# Substitutions in a minibinder against ribosomal protein eL18

The target is eL18, a protein of the large ribosomal subunit, from an unclassified Candidatus Micrarchaeota archaeon. Its site combines charged strand residues, loops with accessible backbone, and the start of a helix rich in alanine and serine.

Target sequence: MVKKGPENIQTRKLAANLEATGRKNKSGLWERVASILNKPSRSRCEVNLDRLDKITKEGDTAVVAGKILGNGALTHKLTIAYWKASASALEKIKASGSKAMTLAEMAEKNPKGSKTILVK

Starting binder, 87 residues: DLLEELIRFAYRNYRIREKVKKRAKTKKDKKFYKSLKSQSSIALSAIIKLYLEGQSPDYVREEMEDFQKELYYFLKNNREESIKLLQ

A model of the two together, with the target as the first chain:
Amino acid sequence: MVKKGPENIQTRKLAANLEATGRKNKSGLWERVASILNKPSRSRCEVNLDRLDKITKEGDTAVVAGKILGNGALTHKLTIAYWKASASALEKIKASGSKAMTLAEMAEKNPKGSKTILVK
Amino acid sequence: DLLEELIRFAYRNYRIREKVKKRAKTKKDKKFYKSLKSQSSIALSAIIKLYLEGQSPDYVREEMEDFQKELYYFLKNNREESIKLLQ
Repeated sequence: MVKKGPENIQTRKLAANLEATGRKNKSGLWERVASILNKPSRSRCEVNLDRLDKITKEGDTAVVAGKILGNGALTHKLTIAYWKASASALEKIKASGSKAMTLAEMAEKNPKGSKTILVK
Repeated sequence: DLLEELIRFAYRNYRIREKVKKRAKTKKDKKFYKSLKSQSSIALSAIIKLYLEGQSPDYVREEMEDFQKELYYFLKNNREESIKLLQ
């Protein structure tokens, strides 16, 4: 059965808000994230924790323009903004002492997208 | 029926873990088993919890799909042990 309801509406609203934030603040990051989120679901990126761990360092802020999957582990603390994450990914992120937040929350706190690593 | 899907899903994962457990002889094999068990236990527990909470069938199915992708990547990243112990 195809998923219906407010999550689909929220994803469209999220992409629109991020695009507007990017234009308002001249942030290529948020415009790029909005573009990725507007792609068909079959085209969205999936990022495992082991890849996220390899490309980051202690204390980095990662903006994941896709879904986080729970294969592997984090060996250092991150601040992570994401669209979706599997239950196992969220448990492992919490266990590592990392902070997780939504893309909307990150855009509100960091509208220019400064000092972030885009993971796609 | 979602309950039947969940039972089959859990049983398949039980069989995979038991097969590896029985065949794991070396220290390297046992580390592979421990990692497999840990990965699958976290995901399976979360999925069962979502089902028992009455979450939508589509959401529960999405989590089962996510676990299957995670298992695929785990086995792919550990190809030698996967071939040895699962075939």

The binder meets the site with its second and third helices. Helix 2 presents Gln39 and Ile42 to the target's Gly70, Ser88 and Lys92. Helix 3 supplies charged residues, including Glu62, Asp66, Lys69 and Glu70.

All structures and binding effects here are computed, and none is measured. Each mutant is compared with its parent, the best design up to that point.

## A43E/E63Y/E70A

This mutant is predicted to bind far worse, and has no reliable modelled position on the target. In the parent, the binder's Glu70 hydrogen-bonds to the target's Ser86, Ser88 and Gly70 backbone, which alanine's methyl group cannot do. That is a plausible cause, although the substitutions at 43 and 63 also add bulk beside the target's helix.

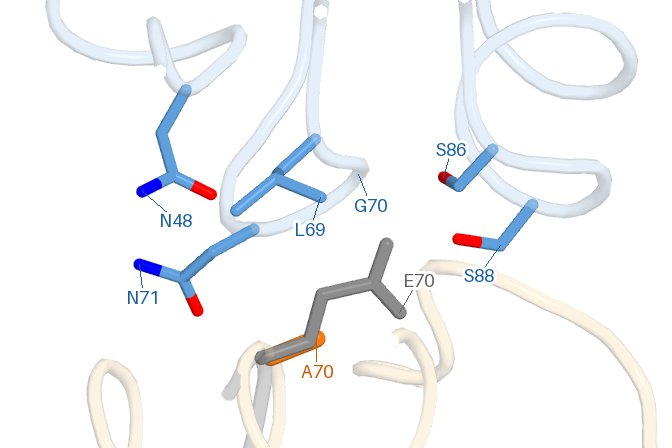
E70A overlaid on the parent's pose near target Gly70, Ser86 and Ser88, with the old side chain gray, the new one orange and target residues blue. These views use one predicted model apiece and draw its polar contacts as dashes; the description keeps to bonds found in a majority of the models.

## Q68L/F74Y

The predicted effect is strongly negative, with the binder's placement again uncertain. Its Gln68 has no lasting target contact and Phe74 only grazes the target's Asn71, so the contacts leave this loss unexplained.

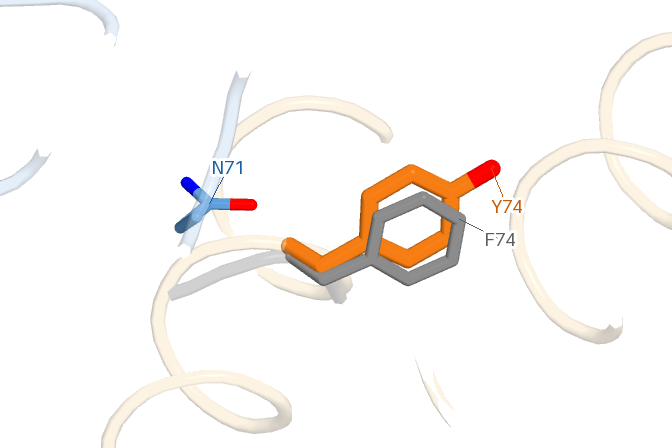
F74Y beside target Asn71.

## Y59K/E63D

The modelled interaction gets stronger, and this mutant becomes the parent. In helix 3, Lys59 just reaches the target's Ala85, while the shorter Asp63 keeps glutamate's packing and backbone hydrogen bond with target Ala87. Helix 2 gains packing against the target's Asn71, Ala87 and Lys92, though Gln39 loses its hydrogen bond to Lys92. The helices may sit more snugly, but neither substitution can be credited alone.

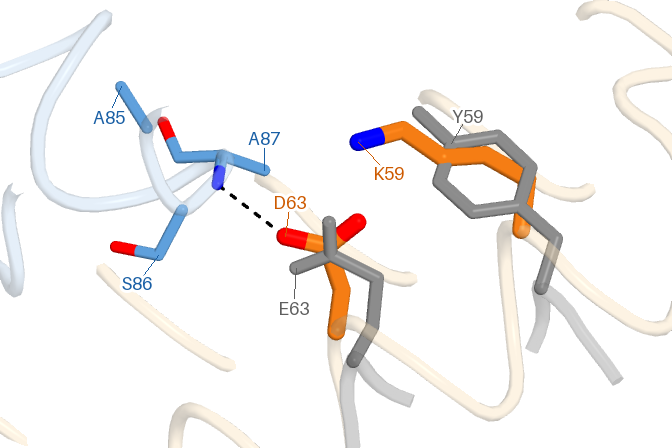
E63D and Y59K with target Ala85, Ser86 and Ala87.

## Q39I/F74Y/N78K

This combination is expected to be a much weaker binder. The parent's Gln39 packs against and hydrogen-bonds to the target's Asn71, whereas isoleucine lacks a polar tip and scarcely reaches it. Tyr74 only brushes Asn71, and loop position 78 stays clear of the target.

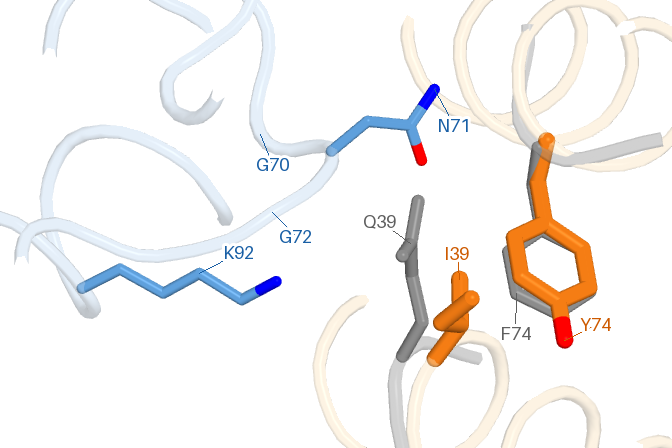
Q39I and F74Y near target Gly70, Asn71 and Lys92.

## A43Y/E62Q

The pair is computed to be highly unfavorable. Tyr43 adds packing against the target's Ser88, but neutral Gln62 gives up the salt bridges to target Lys67 and Lys84. Those probably matter more than the new packing or the relief from having Glu62 near the target's Glu7.

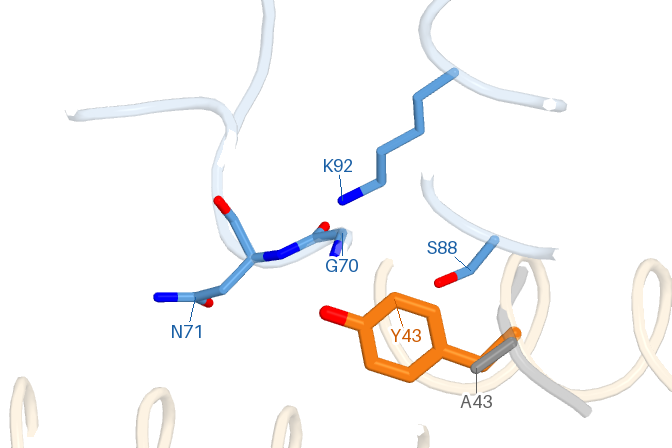
A43Y near target Asn71, Ser88 and Lys92.

## Q39I/A46L

Predicted binding drops sharply. Ile39 loses glutamine's hold on the target's Asn71, and Leu46 loses alanine's packing against target Ala87. The binder's Ile42 also leaves Ser88 and Lys92, and Asp63 loses its backbone hydrogen bond, suggesting that helix 2 no longer seats properly.

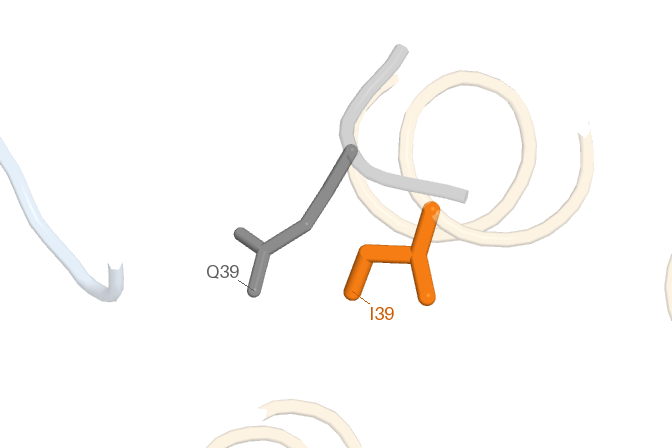
Q39I, with the parent overlaid on the mutant's pose and no target residue close enough to draw.

## S41I/V60I/F67A

This mutant is predicted to bind better, and all three substitutions are carried forward. None contacts the target steadily, before or after, so they may act through the binder's own packing. Its Gln39 switches from the target's Asn71 to Lys92, and Ala46 gains packing against target Glu91. Meanwhile, Asp63 loses its hydrogen bond to Ala87, and binder Lys49 comes near the like-charged target Lys94.

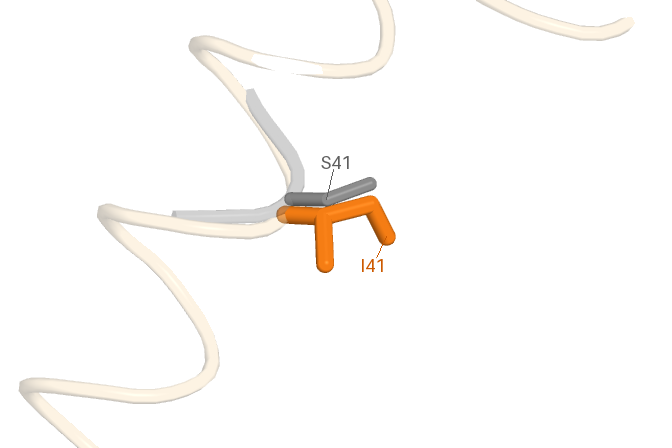
S41I, with no target residue close enough to draw.

## D63M/E70L

The modelled interaction gets much weaker, and no dependable binding arrangement emerges. In the parent, Asp63 rests against the target's Ala87, and Glu70 spans target residues 69 to 71, Ser86 and Ser88. Leucine could offer packing there, but cannot accept hydrogen bonds from serine hydroxyls or backbone amides.

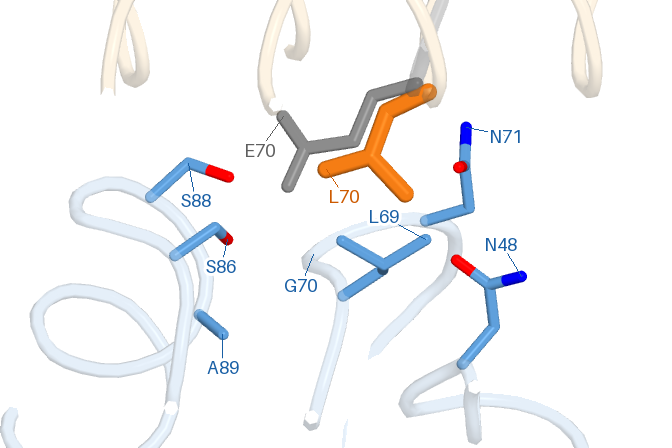
E70L overlaid on the parent's pose near target Leu69, Gly70, Ser86 and Ser88.

## K49R/D63T

The predicted effect is large and negative. Arg49 forms a salt bridge with the target's Glu91, where lysine sat near Lys94, but Thr63 largely withdraws from target Ala87. The binder also loses Gln39's hydrogen bond to Lys92 and Glu70's packing against Asn71. An attractive new ion pair need not improve the whole interface.

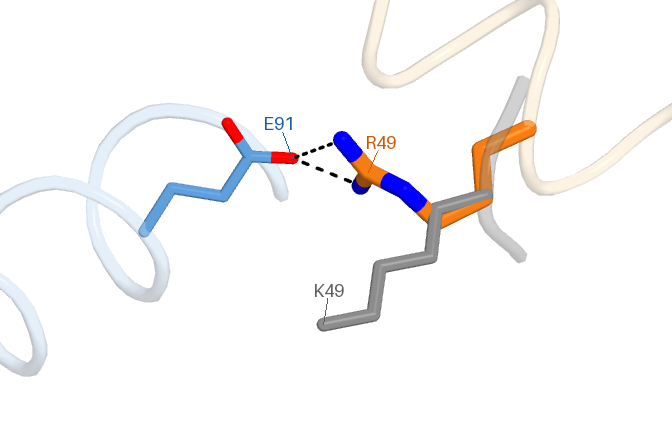
K49R beside target Glu91.

## D66E/E70R

This mutant is expected to be a far weaker binder, and its docking is uncertain. The parent's Asp66 packs against the target's Lys67 and Ser86 and forms a salt bridge with that lysine. Glu66 keeps the charge but lengthens the reach. Arg70 puts a long, positive hydrogen-bond donor in place of an acceptor, a likely mismatch for the target's serines and loop backbone.

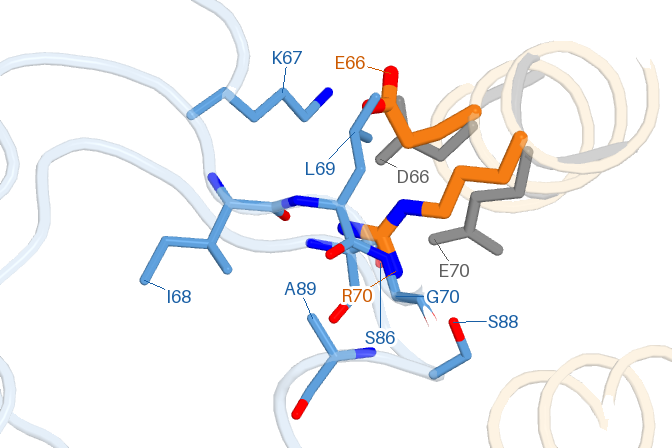
E70R and D66E overlaid on the parent's pose near target Lys67, Gly70, Ser86 and Ser88.

## A46V/F74L

These substitutions are computed to be favorable and give a new parent. Val46 keeps alanine's packing against the target's Ala87 and Glu91, perhaps filling the space better, while Leu74 skims target Asn71 as phenylalanine did. The binder's Gln39 gains packing against Asn71 and a hydrogen bond to Ser88. Its Lys49 moves away from target Lys94, although its Lys69 now approaches target Lys67.

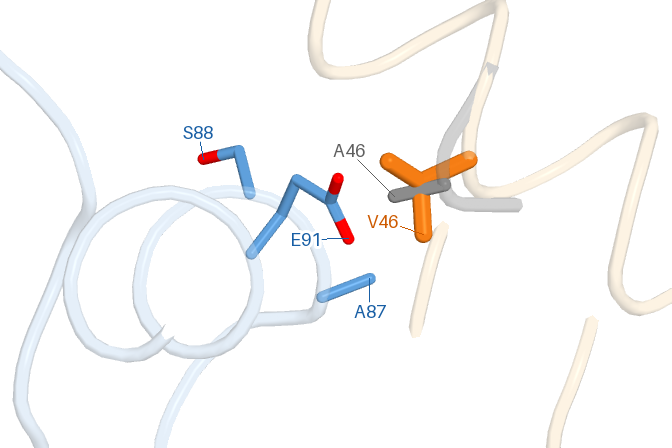
A46V with target Ala87, Ser88 and Glu91.

## I42T/L50F/Y73F

The mutant is predicted to bind much worse and cannot be placed with confidence. The parent's Tyr73 packs against the target's Glu46 and Leu69 and hydrogen-bonds to Glu46, using the hydroxyl that phenylalanine lacks. Thr42 offers less nonpolar surface to target Lys92, and Phe50 adds bulk near Ala87. Any of these could contribute.

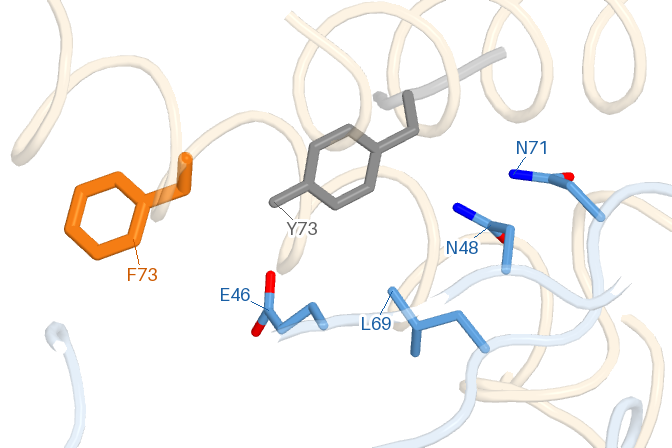
Y73F overlaid on the parent's pose near target Glu46, Asn48 and Leu69.

## A43Q/L74T

The modelled interaction weakens greatly. Gln43, like alanine, hardly meets the target's Ser88. Thr74 gains a hydrogen bond to target Asn71, but the binder's Gln39 loses its packing there and its hydrogen bond to Ser88, apparently a poor exchange.

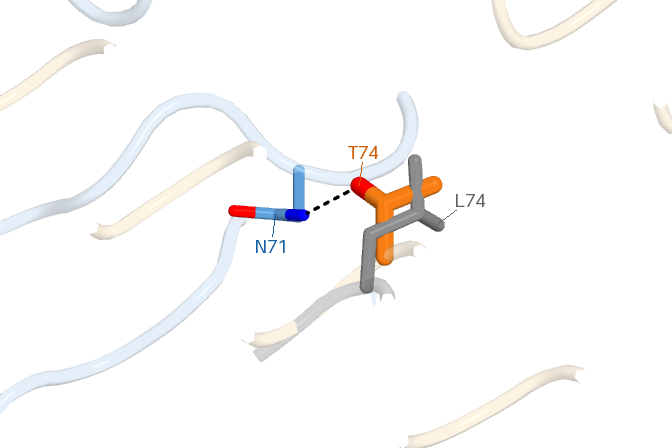
L74T beside target Asn71.

## Q39Y/A43H/D63E

This trio is computed to be very unfavorable. His43 packs against and hydrogen-bonds to the target's Ser88, and Glu63 hydrogen-bonds to the Ala87 backbone. However, Tyr39 keeps none of glutamine's contacts, and the binder's Ile42 and Val46 come away from target Lys92 and Glu91. The loosening of helix 2 seems to outweigh the gains.

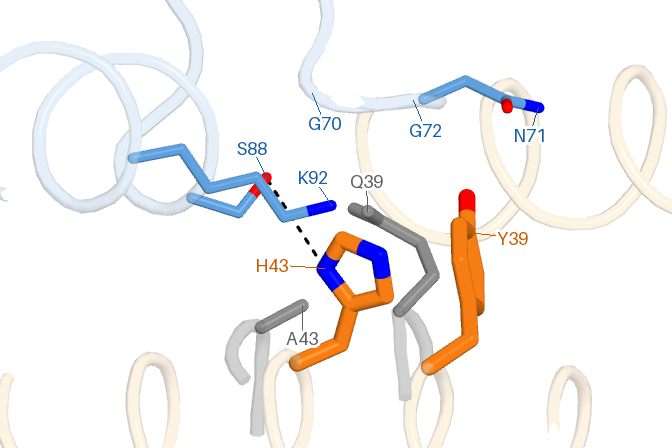
Q39Y and A43H near target Asn71, Ser88 and Lys92.

## Q68K/N77D

Predicted binding is essentially unchanged, so the parent stays. Neither helix 3 position has a steady target contact before or after, which may be why the new charges are tolerated.

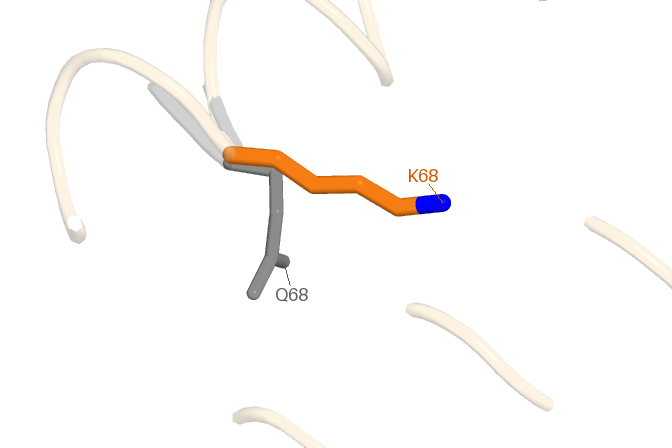
Q68K, with no target residue close enough to draw.

## I41S/Q55E/L74F

The predicted effect is negative. Binder positions 41 and 74 revert to their starting residues, and only 74 reaches the target, lightly, at Asn71. Elsewhere, Gln39 trades its hydrogen bond to target Ser88 for one to the Gly70 backbone, and Asp66 stops packing against Lys67. Any harm appears to be indirect.

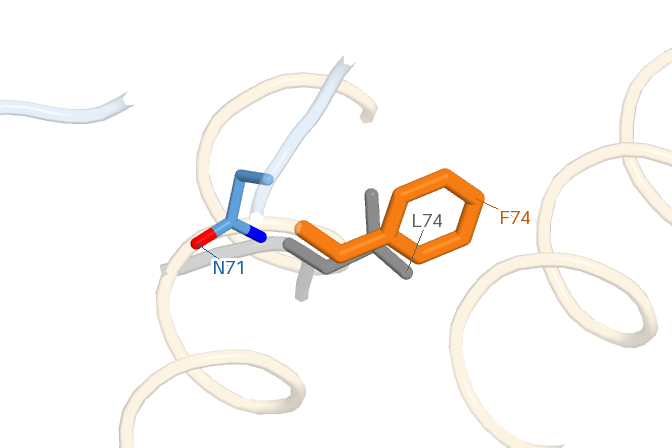
L74F beside target Asn71.

## I47T/Y73H

This mutant is expected to be a weaker binder. His73 hydrogen-bonds to the target's Asn48, but gives up tyrosine's hydrogen bond to Glu46 and packing against Glu46 and Leu69. The smaller ring probably covers this patch less well. Thr47 also loses isoleucine's faint contact with target Ala87.

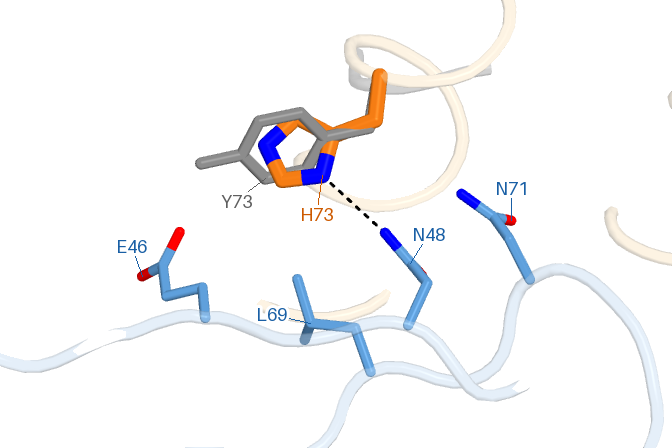
Y73H near target Glu46, Asn48 and Leu69.

## L36F/L74F

The modelled interaction gets far weaker. Binder position 36 stays off the target, and Phe74 grazes target Asn71 as leucine does, so the contacts give no explanation. Both returns to Phe74 accompany predicted losses, though never as the only substitution.

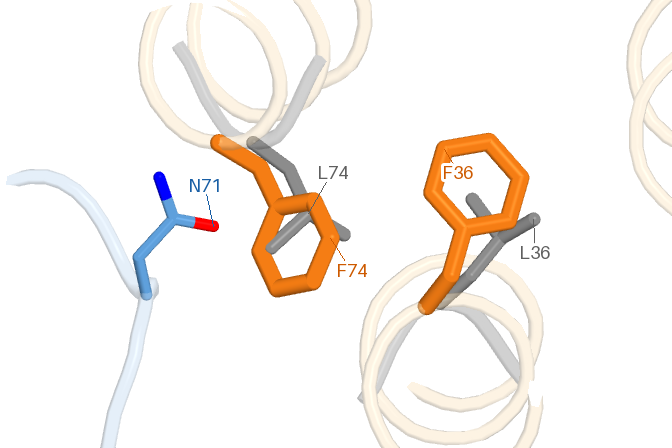
L74F and L36F, with target Asn71.

## What eL18 wants from a binder

The best design is the A46V/F74L mutant, which also carries S41I, Y59K, V60I, E63D and F67A. Its interface is modelled with confidence, and it is predicted to bind far better than the start.

Final sequence: DLLEELIRFAYRNYRIREKVKKRAKTKKDKKFYKSLKSQSIIALSVIIKLYLEGQSPDKIREDMEDAQKELYYLLKNNREESIKLLQ

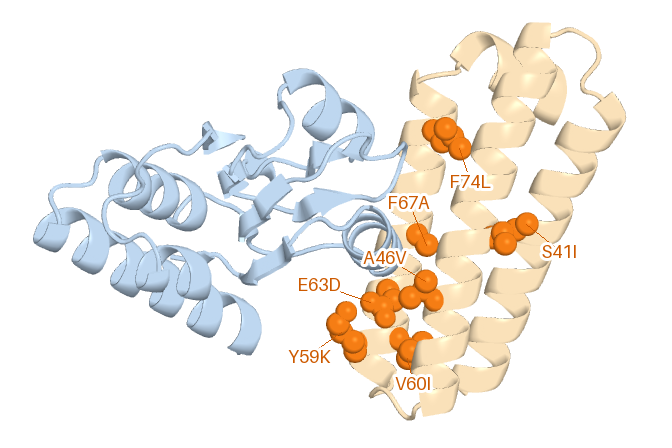
The final complex, with the target pale blue, the binder pale orange and side chains that differ from the start as orange spheres.

Every mutant combines substitutions, so preferences at single positions are inferences. On helix 3, the predictions favor acidic residues at 62 and 66, facing the target's Lys67 and Lys84, and a short aspartate at 63 against Ala87. They favor Glu70 for its hydrogen bonds to Ser86, Ser88 and the Gly70 backbone. Lys69 pairs with target Glu46, while Tyr73 offers that residue a hydroxyl and covers Leu69 with its ring.

On helix 2, the predictions favor polar Gln39 between the target's Asn71, Ser88 and Lys92, hydrophobic Ile42 against Lys92, and compact Val46 against Ala87 and Glu91. Small Ala43 and aliphatic Leu74 suit the margins.

The predictions argue against replacing Glu70, Gln39 or Tyr73, neutralizing Glu62, enlarging position 43, or buying a new polar contact at the cost of established ones.